Antibody substitutions against a DUF4878 domain-containing protein

The target was a DUF4878 domain-containing protein from Bacteroidota: MKKLNLYPYCAAVLVFIFLSCDSESTIDNATSFDSKISDFSDEPATKHVNFNHPVKVVESVFEAARTYNLEILNNLCDPFGENNDASRKICELSDDEIDIFVHEFSEGMILDNVMIKGDTARVPIRYGINGDKESIITLIKREKKWFILNF

The starting antibody Fv, with each chain numbered sequentially, was: VH: QVQLVESGPALVKPTQTLTLTCSFSGFPLNVEHIAVSWIRQPPGKALEWLALINHDDDKSYSSSLKTRLTISKDTSKSQVVLTMTNMDPVDTATYYCARVLIQPSPKYARLNLWGRGTLVTVSS VL: QPVLTQPPSASGTPGQRVTISCSGSSSNIGSYAVSWYQQVPGTAPKLLIYGNSKRRSGVPDRFSGSKSATSASLAISGLQSEDEADYYCAANDSSGSYATVFGGGTKLTVL

All structures and binding effects described here were predicted by computation, and none was measured.

Step 1 made H:V31Y and H:H33Y (H: and L: mark the heavy and light chains; target residues have no prefix). Predicted binding fell far below that of the starting design, which remained the reference, or running best. H:Tyr31 still lay against Thr67. H:Tyr33 hydrogen-bonded to Asn69 instead of the Thr67 backbone, and H:Leu101 lost contact with Asp95. The larger rings may have fitted poorly together.

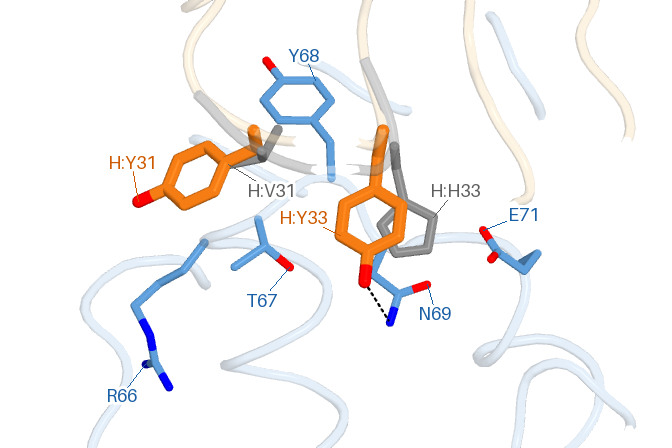
H:H33Y and H:V31Y near Thr67, Tyr68 and Asn69, with old side chains gray, new ones orange and target residues blue. Dashes in these pictures mark polar contacts in a single prediction; the description keeps to bonds found in a majority of the models.

Step 2 combined H:H33Y, H:R99I, L:K54L and L:Y98F, and was strongly disfavored by the calculation. No reliable complex emerged, so the new contacts were unknown. Isoleucine could not reproduce the salt bridge from H:Arg99 to Asp99, one plausible cost among these changes.

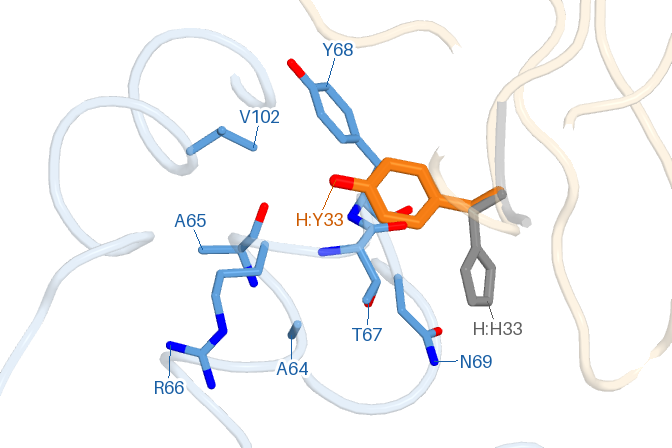
H:H33Y overlaid on the reference pose, near Thr67, Tyr68 and Asn69.

Step 3 introduced H:L101Y and L:S57G. Predicted binding was improved, and both entered the reference. Where leucine had rested against Asp95, H:Tyr101 contacted Leu70 and Ile98 and hydrogen-bonded to the Tyr68 and Leu70 backbones. A ring tipped with a hydroxyl probably suited this mix of nonpolar side chains and exposed backbone. L:Gly57 kept serine's backbone bonds to Ser94 and Asp96. Elsewhere, H:Asn112 switched its bond from the backbone of Asp95 to the side chain, and H:His33 lost its bond to Thr67.

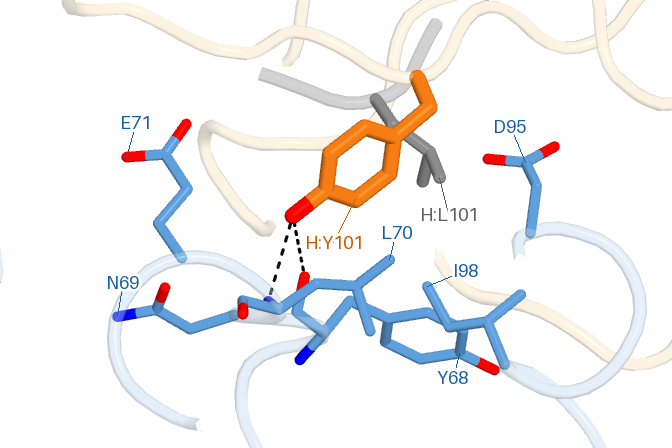
H:L101Y among Tyr68, Leu70, Asp95 and Ile98.

Step 4, with H:F27E, H:P28S and L:G57P, was predicted to bind much worse, and its placement was uncertain. The heavy-chain substitutions removed rings that had pressed against Tyr68. Proline, which lacks a backbone NH, may also have disturbed the bonds made by L:Gly57.

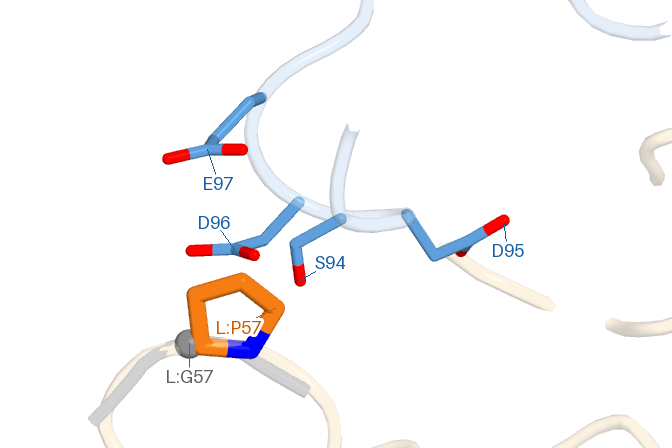
L:G57P overlaid on the reference pose, beside Ser94 and Asp96.

Step 5 paired H:Y101L with H:Q103Y and was expected to reduce affinity sharply. In a shifted pose, H:Tyr103 kept glutamine's contact with Glu71 and bonded to the Leu70 backbone, but H:Leu101 only grazed Asp95 and Ile98. H:Asn112 and L:Tyr50 also lost their bonds to Asp95. The new tyrosine apparently could not replace the one removed.

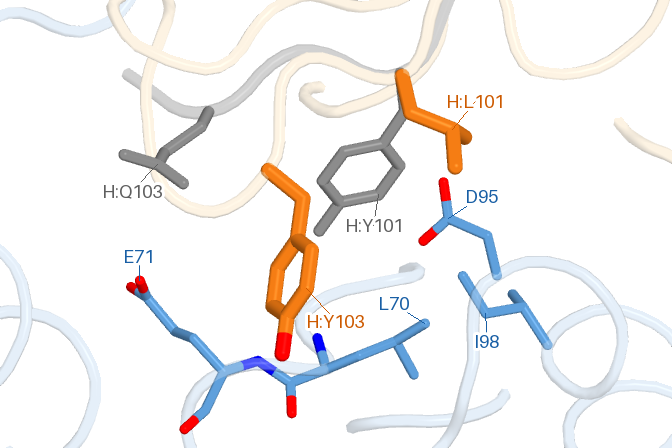
H:Y101L and H:Q103Y near Leu70, Glu71 and Ile98, with the reference superimposed on the new pose.

Step 6 tried H:R99S, L:K54P and L:R56G. Predicted binding was greatly reduced, with no dependable structure to inspect. The two arginines had met Asp99 and Asp96, while L:Lys54 had only brushed the target. Removing three positive charges near an acidic surface was a likely cause.

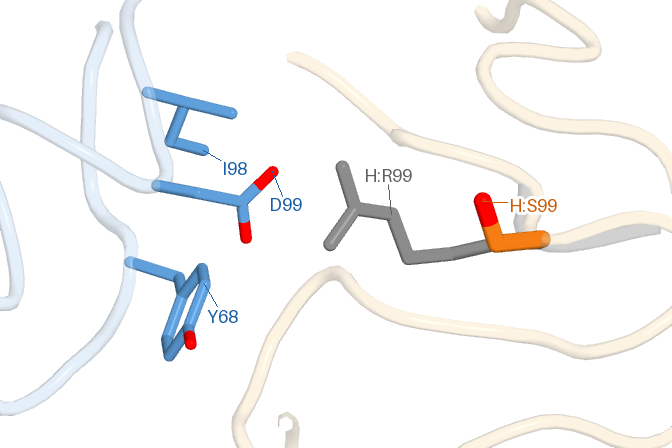
H:R99S overlaid on the reference pose, near Tyr68, Ile98 and Asp99.

Step 7 made H:Y101W and H:Q103H, a pair predicted to be very damaging. H:Trp101 touched Tyr68, Leu70 and Ile98 without tyrosine's hydrogen bonds, and H:His103 scarcely reached Glu71. L:Tyr50 also lost its bond to Asp95. This suggested that aromatic bulk alone was insufficient at H:101, although the histidine could have shared the blame.

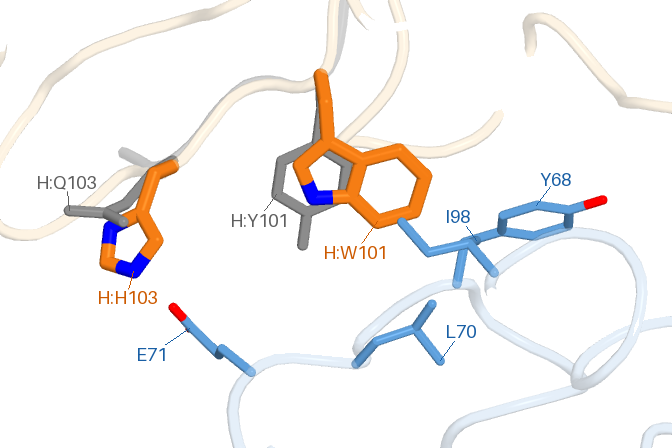
H:Y101W and H:Q103H near Tyr68, Leu70, Glu71 and Ile98, with the reference superimposed.

Step 8 brought together H:H33S, H:R110N and L:G57R. The calculation strongly disfavored them and could not place the antibody with confidence. H:His33 had lain against Tyr68 and Asn69, and H:Arg110 had formed a salt bridge with Asp95. Shrinking the first and neutralizing the second may both have hurt, as may the added bulk at L:57.

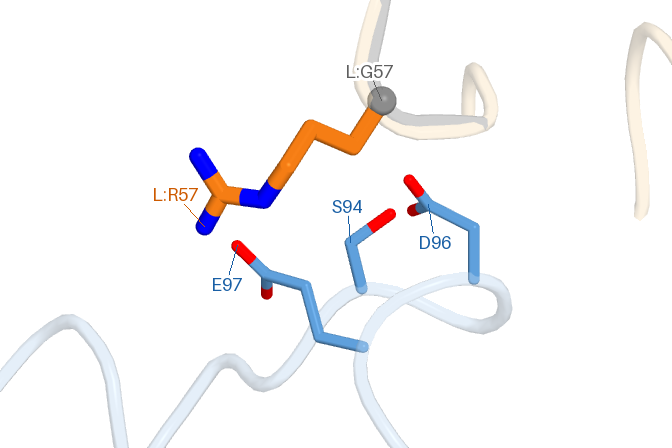
L:G57R overlaid on the reference pose, beside Ser94, Asp96 and Glu97.

Step 9 carried H:R99P, H:N112D, L:K54R and L:G57Y, and was predicted to bind far worse. Its pose was unresolved, but the old contacts suggested two problems: proline removed the charge paired with Asp99, and H:Asp112 put a negative charge where asparagine had bonded to the negative Asp95.

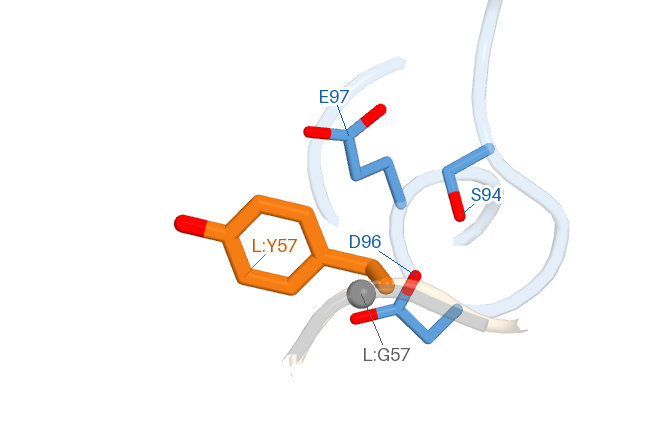
L:G57Y overlaid on the reference pose, beside Ser94, Asp96 and Glu97.

Step 10 introduced H:H33K, H:P104G and L:S97P. They were expected to enhance affinity and were all carried forward. H:Lys33 retained histidine's contacts with Tyr68 and Asn69 and added a salt bridge to Glu71. H:Gly104 made a backbone hydrogen bond to that same glutamate, which proline had only skimmed; glycine's flexibility and free NH probably allowed this. As the pose shifted, L:Arg56 gained a salt bridge to Asp95 and H:Phe27 left Tyr68. Neither residue at L:97 made lasting contact.

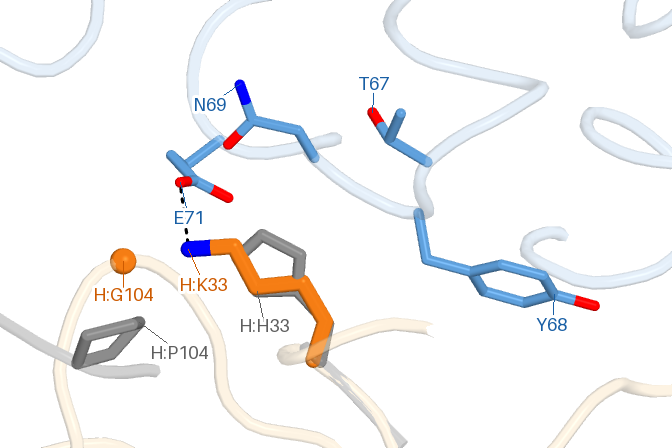
H:H33K and H:P104G near Tyr68, Asn69 and Glu71, with the earlier antibody superimposed.

Step 11 combined H:S60D, H:Q103Y, L:Y32F and L:Y98L. This variant was predicted to bind better and became the reference. The pose moved, but H:Tyr103 lay against Glu71 as glutamine had, and the other three positions had no consistent target contact before or after. The contacts did not explain the gain.

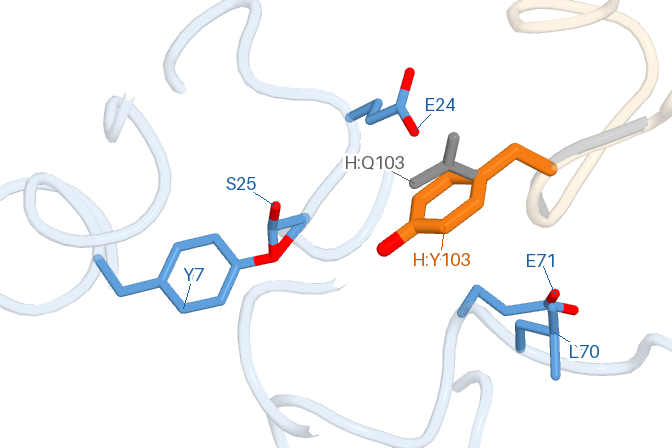
H:Q103Y near Leu70 and Glu71, with the earlier antibody superimposed.

Step 12 made H:N112R and L:K54S, which greatly reduced predicted binding and left no trustworthy pose. L:Lys54 had made no stable contact, whereas H:Asn112 had hydrogen-bonded to Asp95. Arginine may have been too long for that site despite its complementary charge, though losing the lysine's charge could also have mattered.

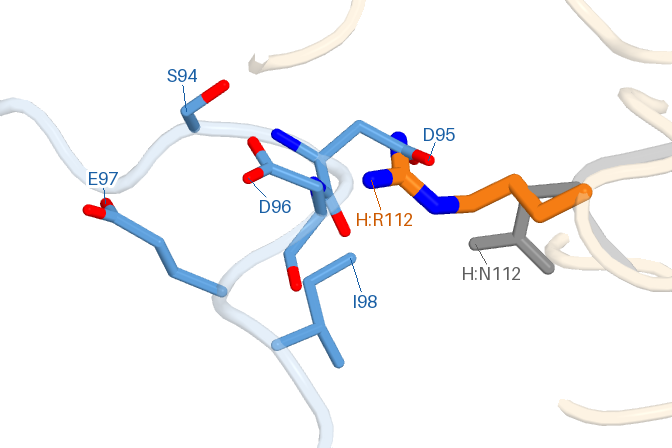
H:N112R overlaid on the reference pose, near Asp95, Asp96 and Ile98.

Step 13 paired H:Y101L with H:G104S and was disfavored by the calculation. H:Ser104 preserved the backbone bond to Glu71. H:Leu101, however, lost tyrosine's bond to Tyr68 and made only glancing contacts, while the pose shifted and L:Tyr50 lost its bond to Asp95. As in step 5, removing H:Tyr101 seemed the likelier cause.

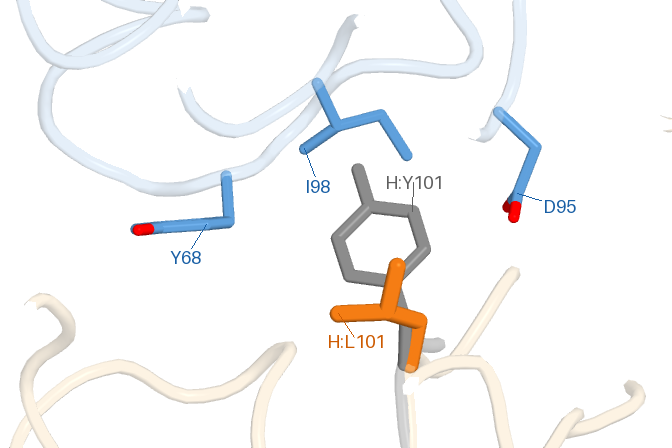
H:Y101L near Tyr68, Asp95 and Ile98, with the reference superimposed.

Step 14 tried H:K33H, L:S31V and L:R56H, together predicted to be severely damaging. The histidines still touched the target but gave up the salt bridges to Glu71 and Asp95, probably because histidine is shorter and mostly uncharged. In the altered pose, H:Asn112 and L:Tyr50 no longer bonded to Asp95. L:Val31, like serine, had no regular target partner.

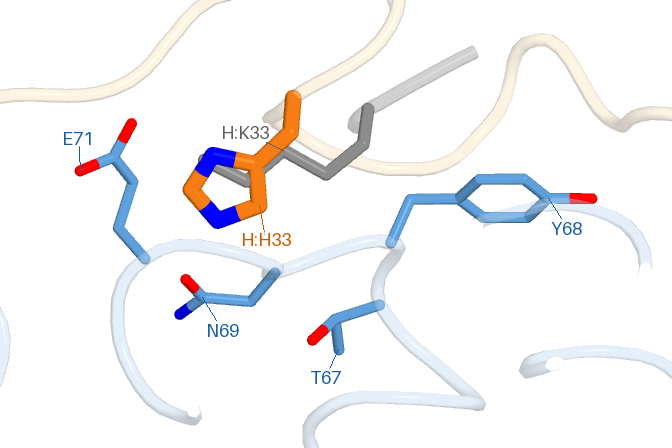
H:K33H near Tyr68, Asn69 and Glu71.

Step 15 introduced H:K33N, H:Y103R, H:Y108Q and L:G57H, and predicted binding was much reduced. H:Arg103 gained a salt bridge to Asp95 and a bond to Asn74, L:His57 traded a bond with Ser94 for one with Glu97, and H:108 still lacked a steady contact. The pose shifted, H:Asn33 lacked lysine's bridge to Glu71, and the bonds from H:Gly26 to His103 and H:Asn112 to Asp95 disappeared. The new contacts apparently did not repay those losses.

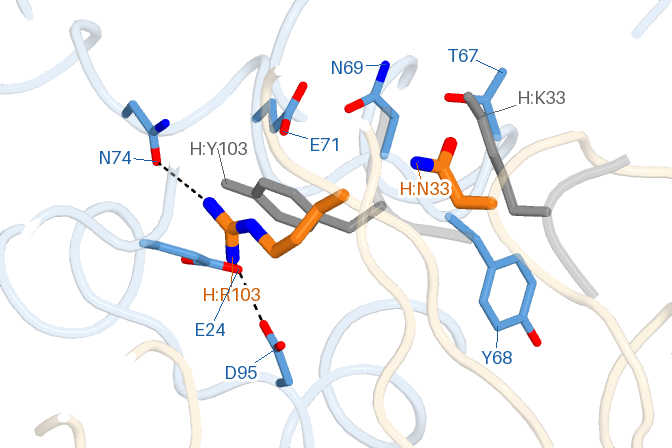
H:Y103R and H:K33N near Glu71, Asn74 and Asp95, with the reference superimposed.

The best design came from step 11 and was predicted to bind far better than the start, with a confidently modelled interface. It carried H:H33K, H:S60D, H:L101Y, H:Q103Y, H:P104G, L:Y32F, L:S57G, L:S97P and L:Y98L.

Its sequence was: VH: QVQLVESGPALVKPTQTLTLTCSFSGFPLNVEKIAVSWIRQPPGKALEWLALINHDDDKDYSSSLKTRLTISKDTSKSQVVLTMTNMDPVDTATYYCARVYIYGSPKYARLNLWGRGTLVTVSS VL: QPVLTQPPSASGTPGQRVTISCSGSSSNIGSFAVSWYQQVPGTAPKLLIYGNSKRRGGVPDRFSGSKSATSASLAISGLQSEDEADYYCAANDSSGPLATVFGGGTKLTVL

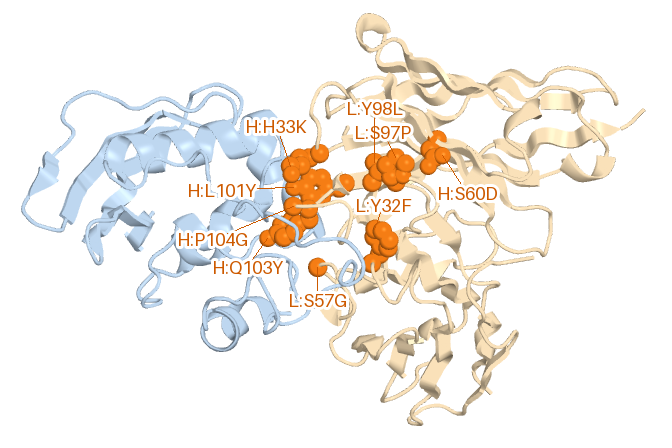
The final complex, with the target pale blue, the antibody pale orange and side chains differing from the start as orange spheres.

The predictions favored a binder that met this target's acidic residues with well-placed positive charges: H:Lys33 at Glu71, H:Arg99 at Asp99, and H:Arg110 and L:Arg56 at Asp95. Neutral hydrogen-bonding side chains, H:Asn112 and L:Tyr50, completed the grip on Asp95. Tyrosine was preferred at H:101, where it could both cover Ile98 and bond to the Tyr68 backbone, while the nonpolar H:Pro28, H:Val31 and H:Ile34 also lay against Tyr68. Glycine served at H:104 and L:57, which bonded through their backbones.

The calculations disfavored variants that removed those salt bridges, put leucine or tryptophan at H:101, placed either charge at H:112, or introduced proline or a large side chain at L:57. Because every step changed several residues, each of these preferences remained an inference from combinations.